Biochemist: How does a binder grip a surface where leucine, isoleucine and valine lie among flexible, positively charged lysines? That is the problem posed by our target, a vertebrate large ribosomal subunit protein bL12 C-terminal domain-containing protein.

Its sequence is: MLNIPDMGMLQMAGASTRPAEGAAEADDEDVPLKLEKTHFTVRLTEIKGSDKVKLIKEVKACIPGINLVQAKKLVESLPQEIKANVVKEEAETLKASLEAAGGGVVVD

The starting 67-residue minibinder is: SMLKKRIKAILKKIAYRYIYRTLKKAMKKGPKAVKEAEDNGYEFWLDIFGDDEEPEEVIREVKRELS

A model of the two together, with the target as the first chain:
């Protein structure tokens, strides 16, 4: 006996007085698409191939400024981040290169 | 086989001597040149012998001899 029909109608009436006020902001200002992920991180997670030297050399080529000793250490201490904040196309290129060299790669 | 082992030993002596000469020359030029020579020597060794033949140890041995 505590369900009052007027409370349900009042709740709907209150909402109907603000149909445009709830969307007074321009809808284009909050377009979800501008929040899409634009930068990716490429991680080497495993060695799948039998040619470790090929993978070491590819890792060195992918990371500017490191030497082969550092690249070998990375390949031996997986998982490791190879490159961060890259665009999707570069991340896919890096992934393909590392996978061709025998590496297991994750892009996130 | 025995022949592959003999050829490998000869190549190791040649590669060691090459790395020694390039590192010794680089030490006269400065720390940047030493880093480059170490990386080049490491790559040269890796290309010929792979990771199995202890590329880190050969660079350490050359540097020890030069010290």
């Amino acid at each position: 006996m505590l369900n009052i029909p007027d409370m349900g109608m009042l709740q709907m009436a209150g909402a109907s007085t603000r149909p445009a006020e709830g969307a007074a902001e321009a809808d284009d200002e909050d377009v979800p698409l501008k929040l899409e992920k634009t930068h990716f991180t490429v991680r080497l997670t495993e060695i799948k191939g039998s040619d470790k030297v090929k993978l070491i050399k590819e890792v060195k080529a992918c990371i500017p400024g490191i030497n082969l000793v550092q690249a070998k250490k990375l390949v031996e201490s997986l998982p490791q981040e190879i490159k961060a904040n890259v665009v999707k196309e570069e991340a896919e290129t890096l992934k393909a290169s590392l996978e061709a060299a025998g590496g297991g790669v994750v892009v996130d | 086989s025995m022949l592959k082992k003999r050829i490998k030993a000869i190549l190791k002596k040649i590669a060691y001597r090459y790395i020694y000469r390039t590192l010794k020359k680089a030490m006269k030029k400065g720390p940047k040149a030493v880093k480059e020579a170490e990386d080049n020597g490491y790559e040269f060794w890796l290309d010929i012998f792979g990771d199995d033949e202890e590329p880190e140890e050969v660079i350490r041995e050359v540097k020890r001899e030069l010290s």

Structural biologist: All the structures and binding outcomes here are computed estimates, not measurements. Mutations are always in the binder, and each mutant is built on and compared with the reference, the best design so far.

Biochemist: Leu46 rests on target Val53, and Asp47 forms a salt bridge with target Lys57. What is the verdict on Leu46→Met + Asp47→Asn: tighter, looser or the same?

Structural biologist: Looser, by prediction. No reliable bound arrangement emerges. Asparagine lacks the charge that pairs with the lysine, a plausible cost, though methionine may contribute.

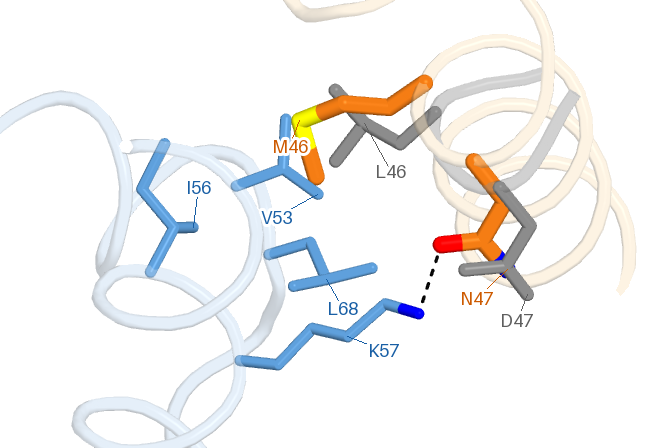
Leu46→Met + Asp47→Asn near target Val53, Ile56, Lys57 and Leu68, with old side chains gray, new ones orange and target residues blue. Throughout, dashed lines are the polar contacts of just the one model drawn; the text follows the consensus of the predictions, so the two can differ.

Biochemist: Tyr42 lies against target Leu68, Val69 and Lys72, and Glu56 pairs with that lysine. Tyr42→His + Glu56→Gln: keep or toss?

Structural biologist: Toss; predicted binding worsens, and the binder's placement becomes uncertain. The smaller, more polar histidine may cover the hydrophobic patch poorly, but its effect is not isolated.

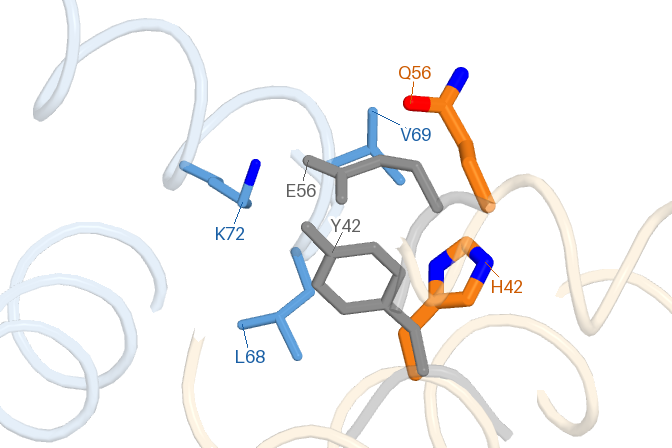
Tyr42→His + Glu56→Gln with target Leu68, Val69 and Lys72.

Biochemist: Asp47 pairs with target Lys57, Gly50 grazes target Val53, and Asp51 bridges target Lys52 and Lys72. Is Asp47→His + Gly50→Tyr + Asp51→Trp likely to make the binder stickier?

Structural biologist: No, it is predicted to be less sticky, with no convincing complex. Losing two acids while adding bulky rings to the loop could cost both attraction and fit.

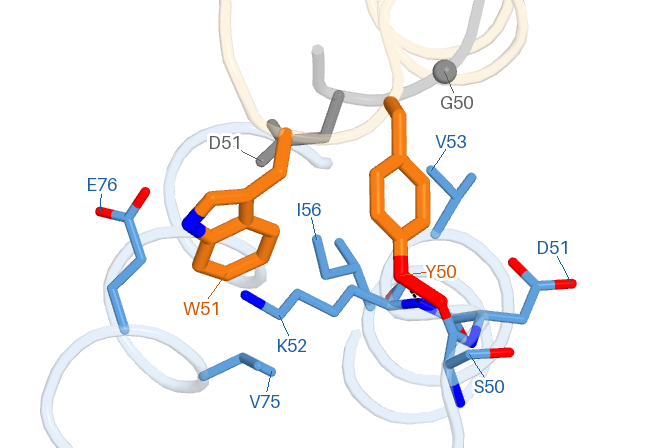
Gly50→Tyr + Asp51→Trp near target Lys52, Val53, Ile56 and Glu76.

Biochemist: Asp47→Ala + Asp51→Glu changes those same two lysine-binding aspartates. Is that bad news?

Structural biologist: Yes, computed binding is weaker, and the docking is unresolved. Alanine cannot form a salt bridge with target Lys57, and the longer glutamate may not suit the loop.

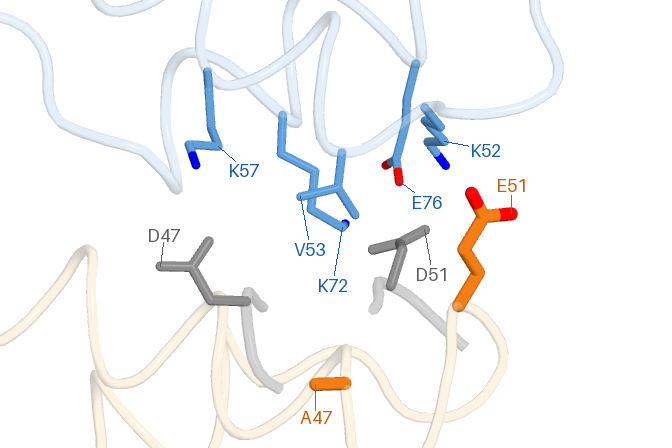
Asp47→Ala + Asp51→Glu among target Lys52, Lys57, Lys72 and Glu76.

Biochemist: Asp39 meets the target at Lys60, Asn67 and the Leu68 backbone. Asp51 sits near target Glu76 as well as its two lysines. Does Asp39→Glu + Asp51→Ala count as a gain of binding?

Structural biologist: Yes, a large predicted gain, and it becomes the reference. Glu39 loses the salt bridge to target Lys60, but keeps the backbone hydrogen bond and adds packing against target Leu68. Ala51 still touches both lysines, while binder Asp52 now pairs with target Lys52. Longer reach at 39 and less repulsion from target Glu76 could each contribute.

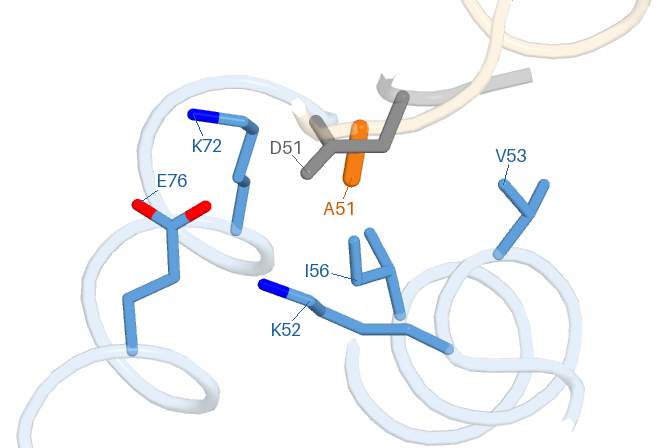
Asp51→Ala beside target Lys52, Lys72 and Glu76.

Biochemist: Asp47 still pairs with target Lys57, whereas binder Ser67 has no consistent partner. Does Asp47→Glu + Ser67→Ala help or hurt?

Structural biologist: It hurts modelled binding badly. Glu47 retains the salt bridge, but Glu39 loses its hold on target Asn67 and Leu68. Perhaps the extra methylene shifts the helix, so conserving charge is not enough.

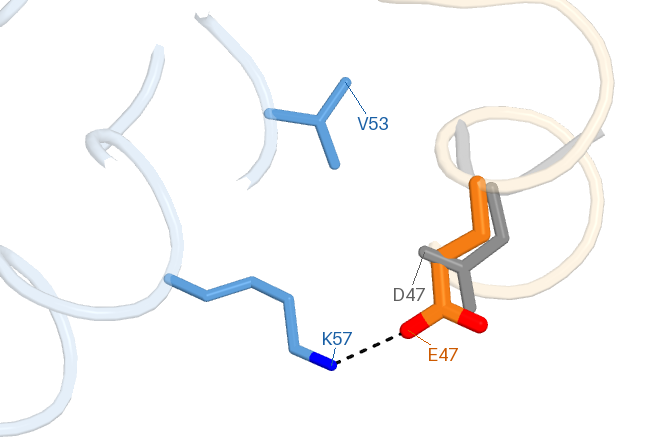
Asp47→Glu with target Val53 and Lys57.

Biochemist: Glu39 holds target Asn67 and Leu68, and Gly50 only brushes target Val53. Is Glu39→Lys + Gly50→Gln tighter, looser or the same?

Structural biologist: Far looser in the prediction, without a dependable binding mode. Lysine cannot accept the backbone hydrogen bond and probably repels target Lys60; losing the loop glycine may also matter.

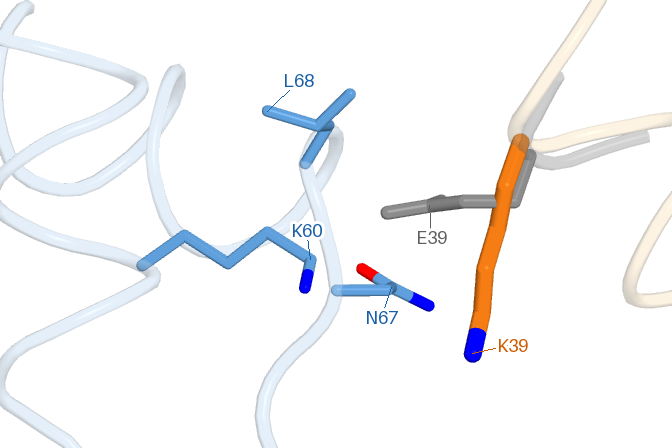
Glu39→Lys, overlaid on the reference pose, near target Lys60, Asn67 and Leu68.

Biochemist: Lys8→Arg + Glu38→Val + Val58→Ala alters one residue in each helix, none in lasting contact with the target. Keep or toss?

Structural biologist: Toss; binding is expected to worsen. The replacements make no lasting contacts either, so the interface does not explain it.

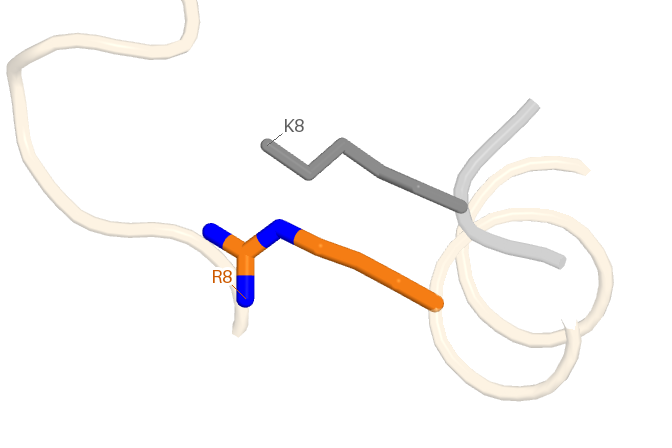
Lys8→Arg, with no target residue near enough to draw.

Biochemist: Glu39 hydrogen-bonds to target Leu68, and Pro55 leans on target Lys72. Would Glu39→Arg + Pro55→Trp be stickier?

Structural biologist: No, far less sticky by computation, and no clear pose forms. A positive charge again replaces the acid at 39, and tryptophan may also crowd the start of the third helix.

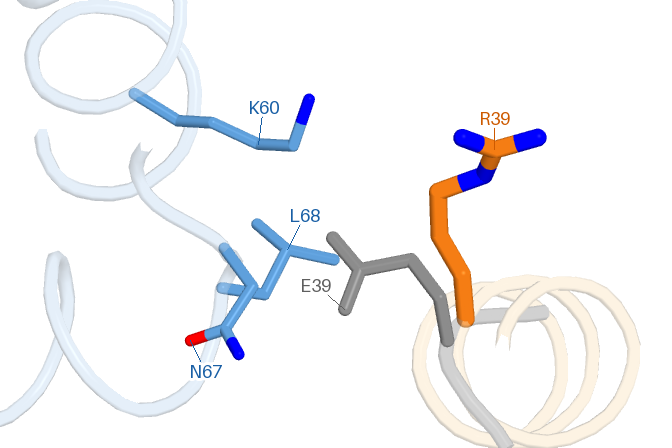
Glu39→Arg, superimposed on the reference pose, beside target Lys60, Asn67 and Leu68.

Biochemist: Ala51 touches target Lys52 and Lys72, the latter shared with Pro55. Is Ala51→Asn + Pro55→Glu bad news for binding?

Structural biologist: Yes, the predicted loss is large. The complex is too uncertain to read, but two compact nonpolar residues may fit against the lysines' hydrocarbon stems better than polar ones.

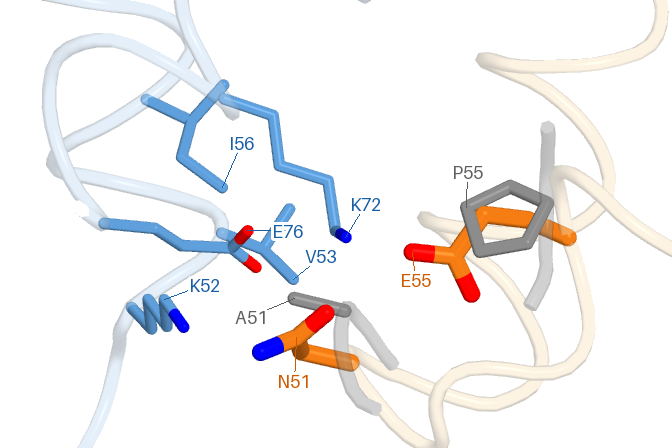
Ala51→Asn + Pro55→Glu near target Lys52, Lys72 and Glu76.

Biochemist: Tyr42 now covers target Leu68 and Val69, and Leu46 covers target Val53. Should Tyr42→Trp + Leu46→Glu be considered a gain of binding?

Structural biologist: No, modelled binding falls steeply, leaving no trustworthy pose. Putting a carboxylate against valine probably carries a desolvation cost, and the larger ring may fit poorly.

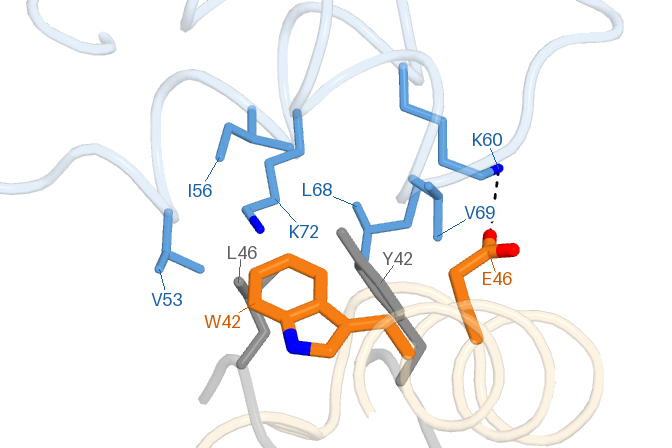
Tyr42→Trp + Leu46→Glu with target Val53, Ile56, Leu68 and Val69.

Biochemist: Glu43 lies against target Lys57 and Leu68, pairing with the lysine. Glu56 pairs with target Lys72, near target Glu76. Does Glu43→Asp + Glu56→Gly help or hurt?

Structural biologist: It is predicted to hurt. Asp43 keeps the salt bridge but loses packing along that lysine. Gly56 and Pro55 leave target Lys72 as Tyr42 meets it, and binder Asp52 loses its salt bridge. Shorter reach or a helix loosened by glycine could be responsible.

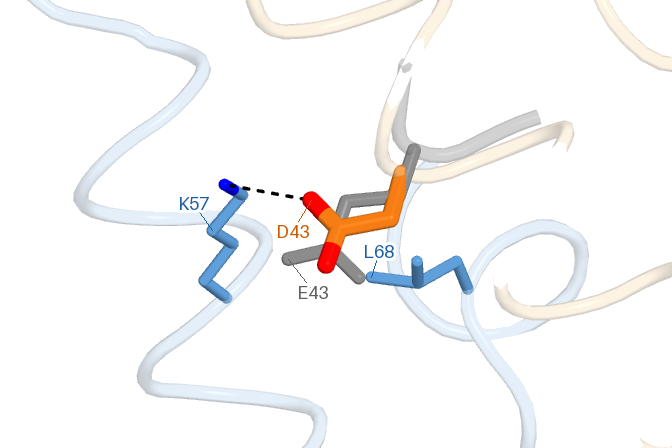
Glu43→Asp beside target Lys57 and Leu68.

Biochemist: With Glu39 on target Asn67 and Leu68, and Glu56 on target Lys72, what is the verdict on Glu39→Arg + Glu56→Gln?

Structural biologist: Much looser, as computed, with no settled placement. Every positive residue tried at 39 accompanies a large loss, suggesting a charge mismatch, although none comes alone.

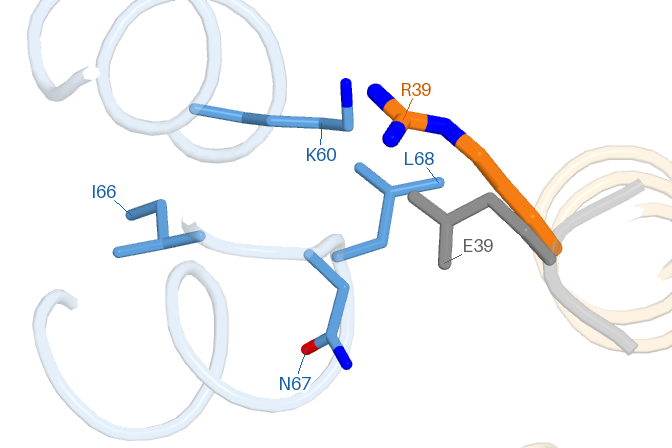
Glu39→Arg, laid onto the reference pose, near target Lys60, Ile66, Asn67 and Leu68.

Biochemist: Asn40 has no regular target partner, while Glu56 sits by target Lys72 and Glu76. Asn40→Asp + Glu56→Ala: keep or toss?

Structural biologist: Keep; predicted binding improves, making this the reference. Neither new residue holds the target, but target Lys72 trades its Pro55 contact for packing with Tyr42 and Leu46 and a hydrogen bond to the Ala51 backbone. Alanine may relieve repulsion from target Glu76 while supporting the helix better than glycine. Asp40 could also add longer-range attraction.

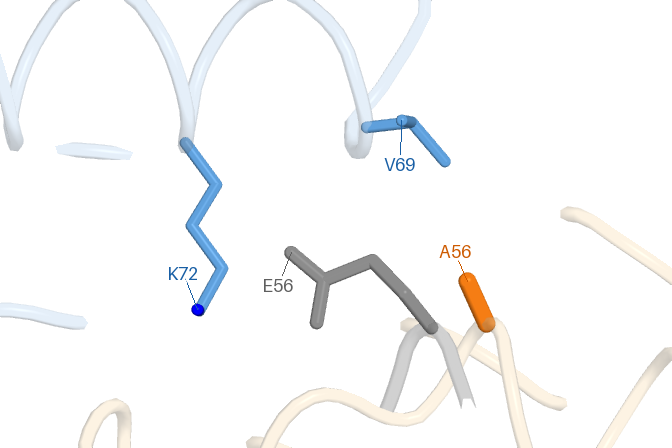
Glu56→Ala with target Val69 and Lys72.

Biochemist: In this reference, Glu39 also pairs with target Lys60, Glu43 holds target Lys57 and Leu68, and Leu46 touches target Val53 and Lys72. Is Glu39→Trp + Glu43→Met + Leu46→Asp likely to be stickier?

Structural biologist: No, it is expected to be far less sticky, and it finds no credible pose. Two salt-bridging acids disappear and a hydrophobic contact becomes charged, any of which might be costly.

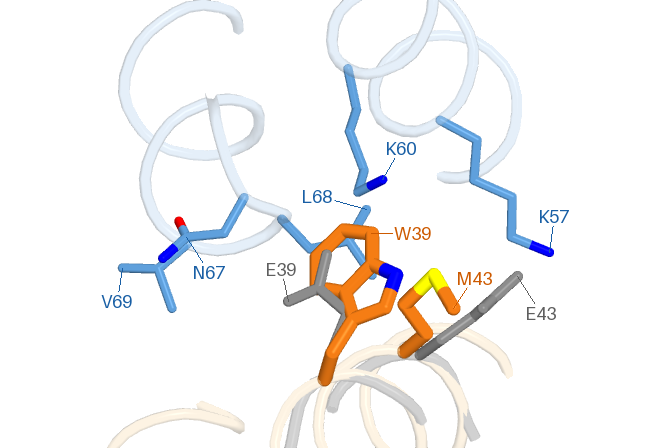
Glu39→Trp + Glu43→Met, overlaid on the reference pose, near target Lys57, Lys60, Asn67 and Leu68.

Biochemist: Glu39 and Glu43 make those salt bridges, and Ala51 contacts target Lys52 and Lys72. Is Glu39→Asp + Glu43→Ser + Ala51→Asp bad news?

Structural biologist: Yes, very bad for predicted binding, and the bound geometry is unclear. It reverses the earlier favorable pair and removes a partner for target Lys57, so several losses probably combine.

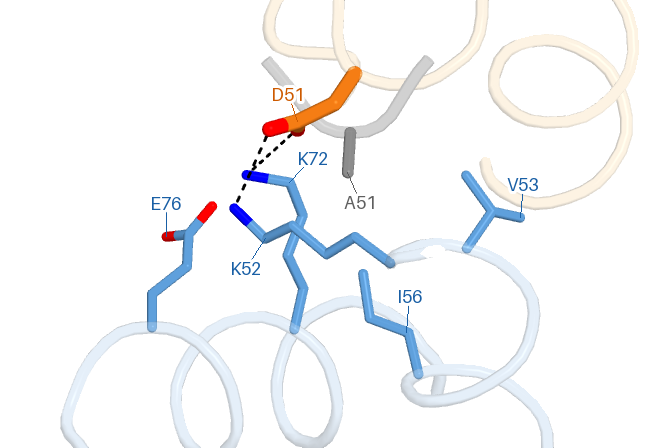
Ala51→Asp among target Lys52, Lys72 and Glu76.

Biochemist: Leu11→Lys + Tyr20→Arg + Phe49→Leu replaces three residues without persistent target contacts. Is it a gain-of-binding mutant?

Structural biologist: Yes, it gains computed binding and becomes the reference. The new residues form no persistent contacts, and target Lys72 actually loses its packing with Leu46 and its hydrogen bonds to the binder's Ala51 and Glu53 backbones. The contacts leave this gain unexplained.

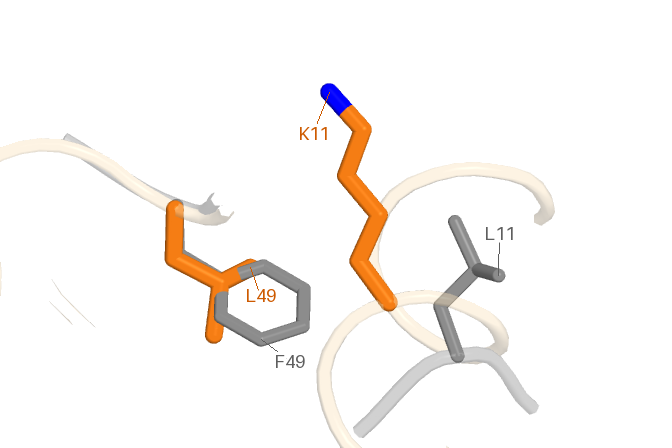
Leu11→Lys + Phe49→Leu, with no target residue close enough to show.

Biochemist: Tyr16 has no stable target contact, and Glu39 engages target Lys60, Asn67 and Leu68. Does Tyr16→Arg + Glu39→Asp help or hurt?

Structural biologist: It hurts, according to the prediction. Asp39 makes all the same contacts, so they offer no explanation. The shorter acid or an indirect effect of Arg16 could be the cause.

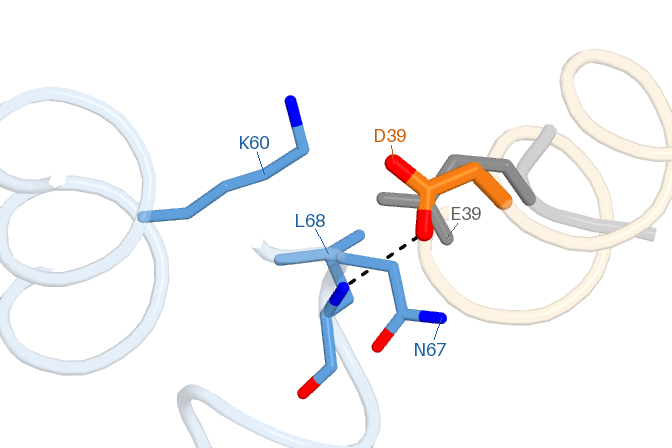
Glu39→Asp beside target Lys60, Asn67 and Leu68.

Biochemist: Which design comes out best overall?

Structural biologist: The one carrying Asp39→Glu + Asp51→Ala, then Asn40→Asp + Glu56→Ala, then Leu11→Lys + Tyr20→Arg + Phe49→Leu. It is predicted to bind far better than the start, with a confidently modelled interface.

Its sequence is: SMLKKRIKAIKKKIAYRYIRRTLKKAMKKGPKAVKEAEEDGYEFWLDILGADEEPAEVIREVKRELS

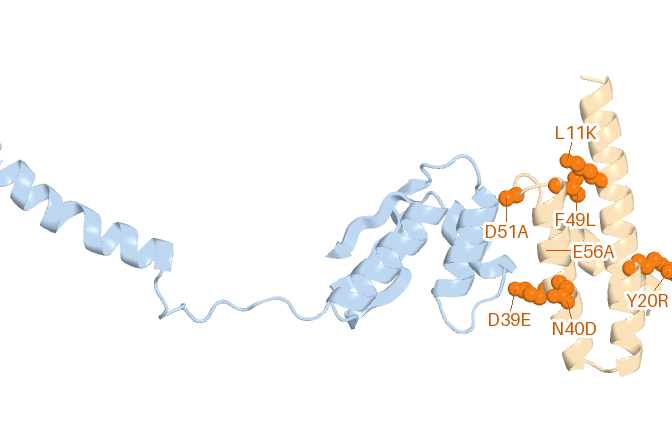
The final complex, with the target pale blue, the binder pale orange and side chains that differ from the start as orange spheres.

Biochemist: So what does this target want from a binder?

Structural biologist: The predictions favor a helix with acids flanking hydrophobic side chains. Glu39 pairs with target Lys60 and accepts a hydrogen bond from the target's Leu68 backbone, while Glu43 and Asp47 share target Lys57. Aromatic Tyr42 covers target Leu68, Val69 and Lys72, and aliphatic Leu46 covers target Val53. In the loop, small, neutral Ala51 rests on target Lys52, and Glu54 pairs with target Lys72.

Because the mutations come in groups, individual preferences remain inferences. Still, the predictions favor glutamate at 39 and 43, aspartate at 47, and alanine over acids at 51 and 56, near target Glu76. They argue against positive charge at 39, acids at 46 and bulky rings in the loop. Even on this lysine-rich surface, an acid seems to need the right length and the right neighbors.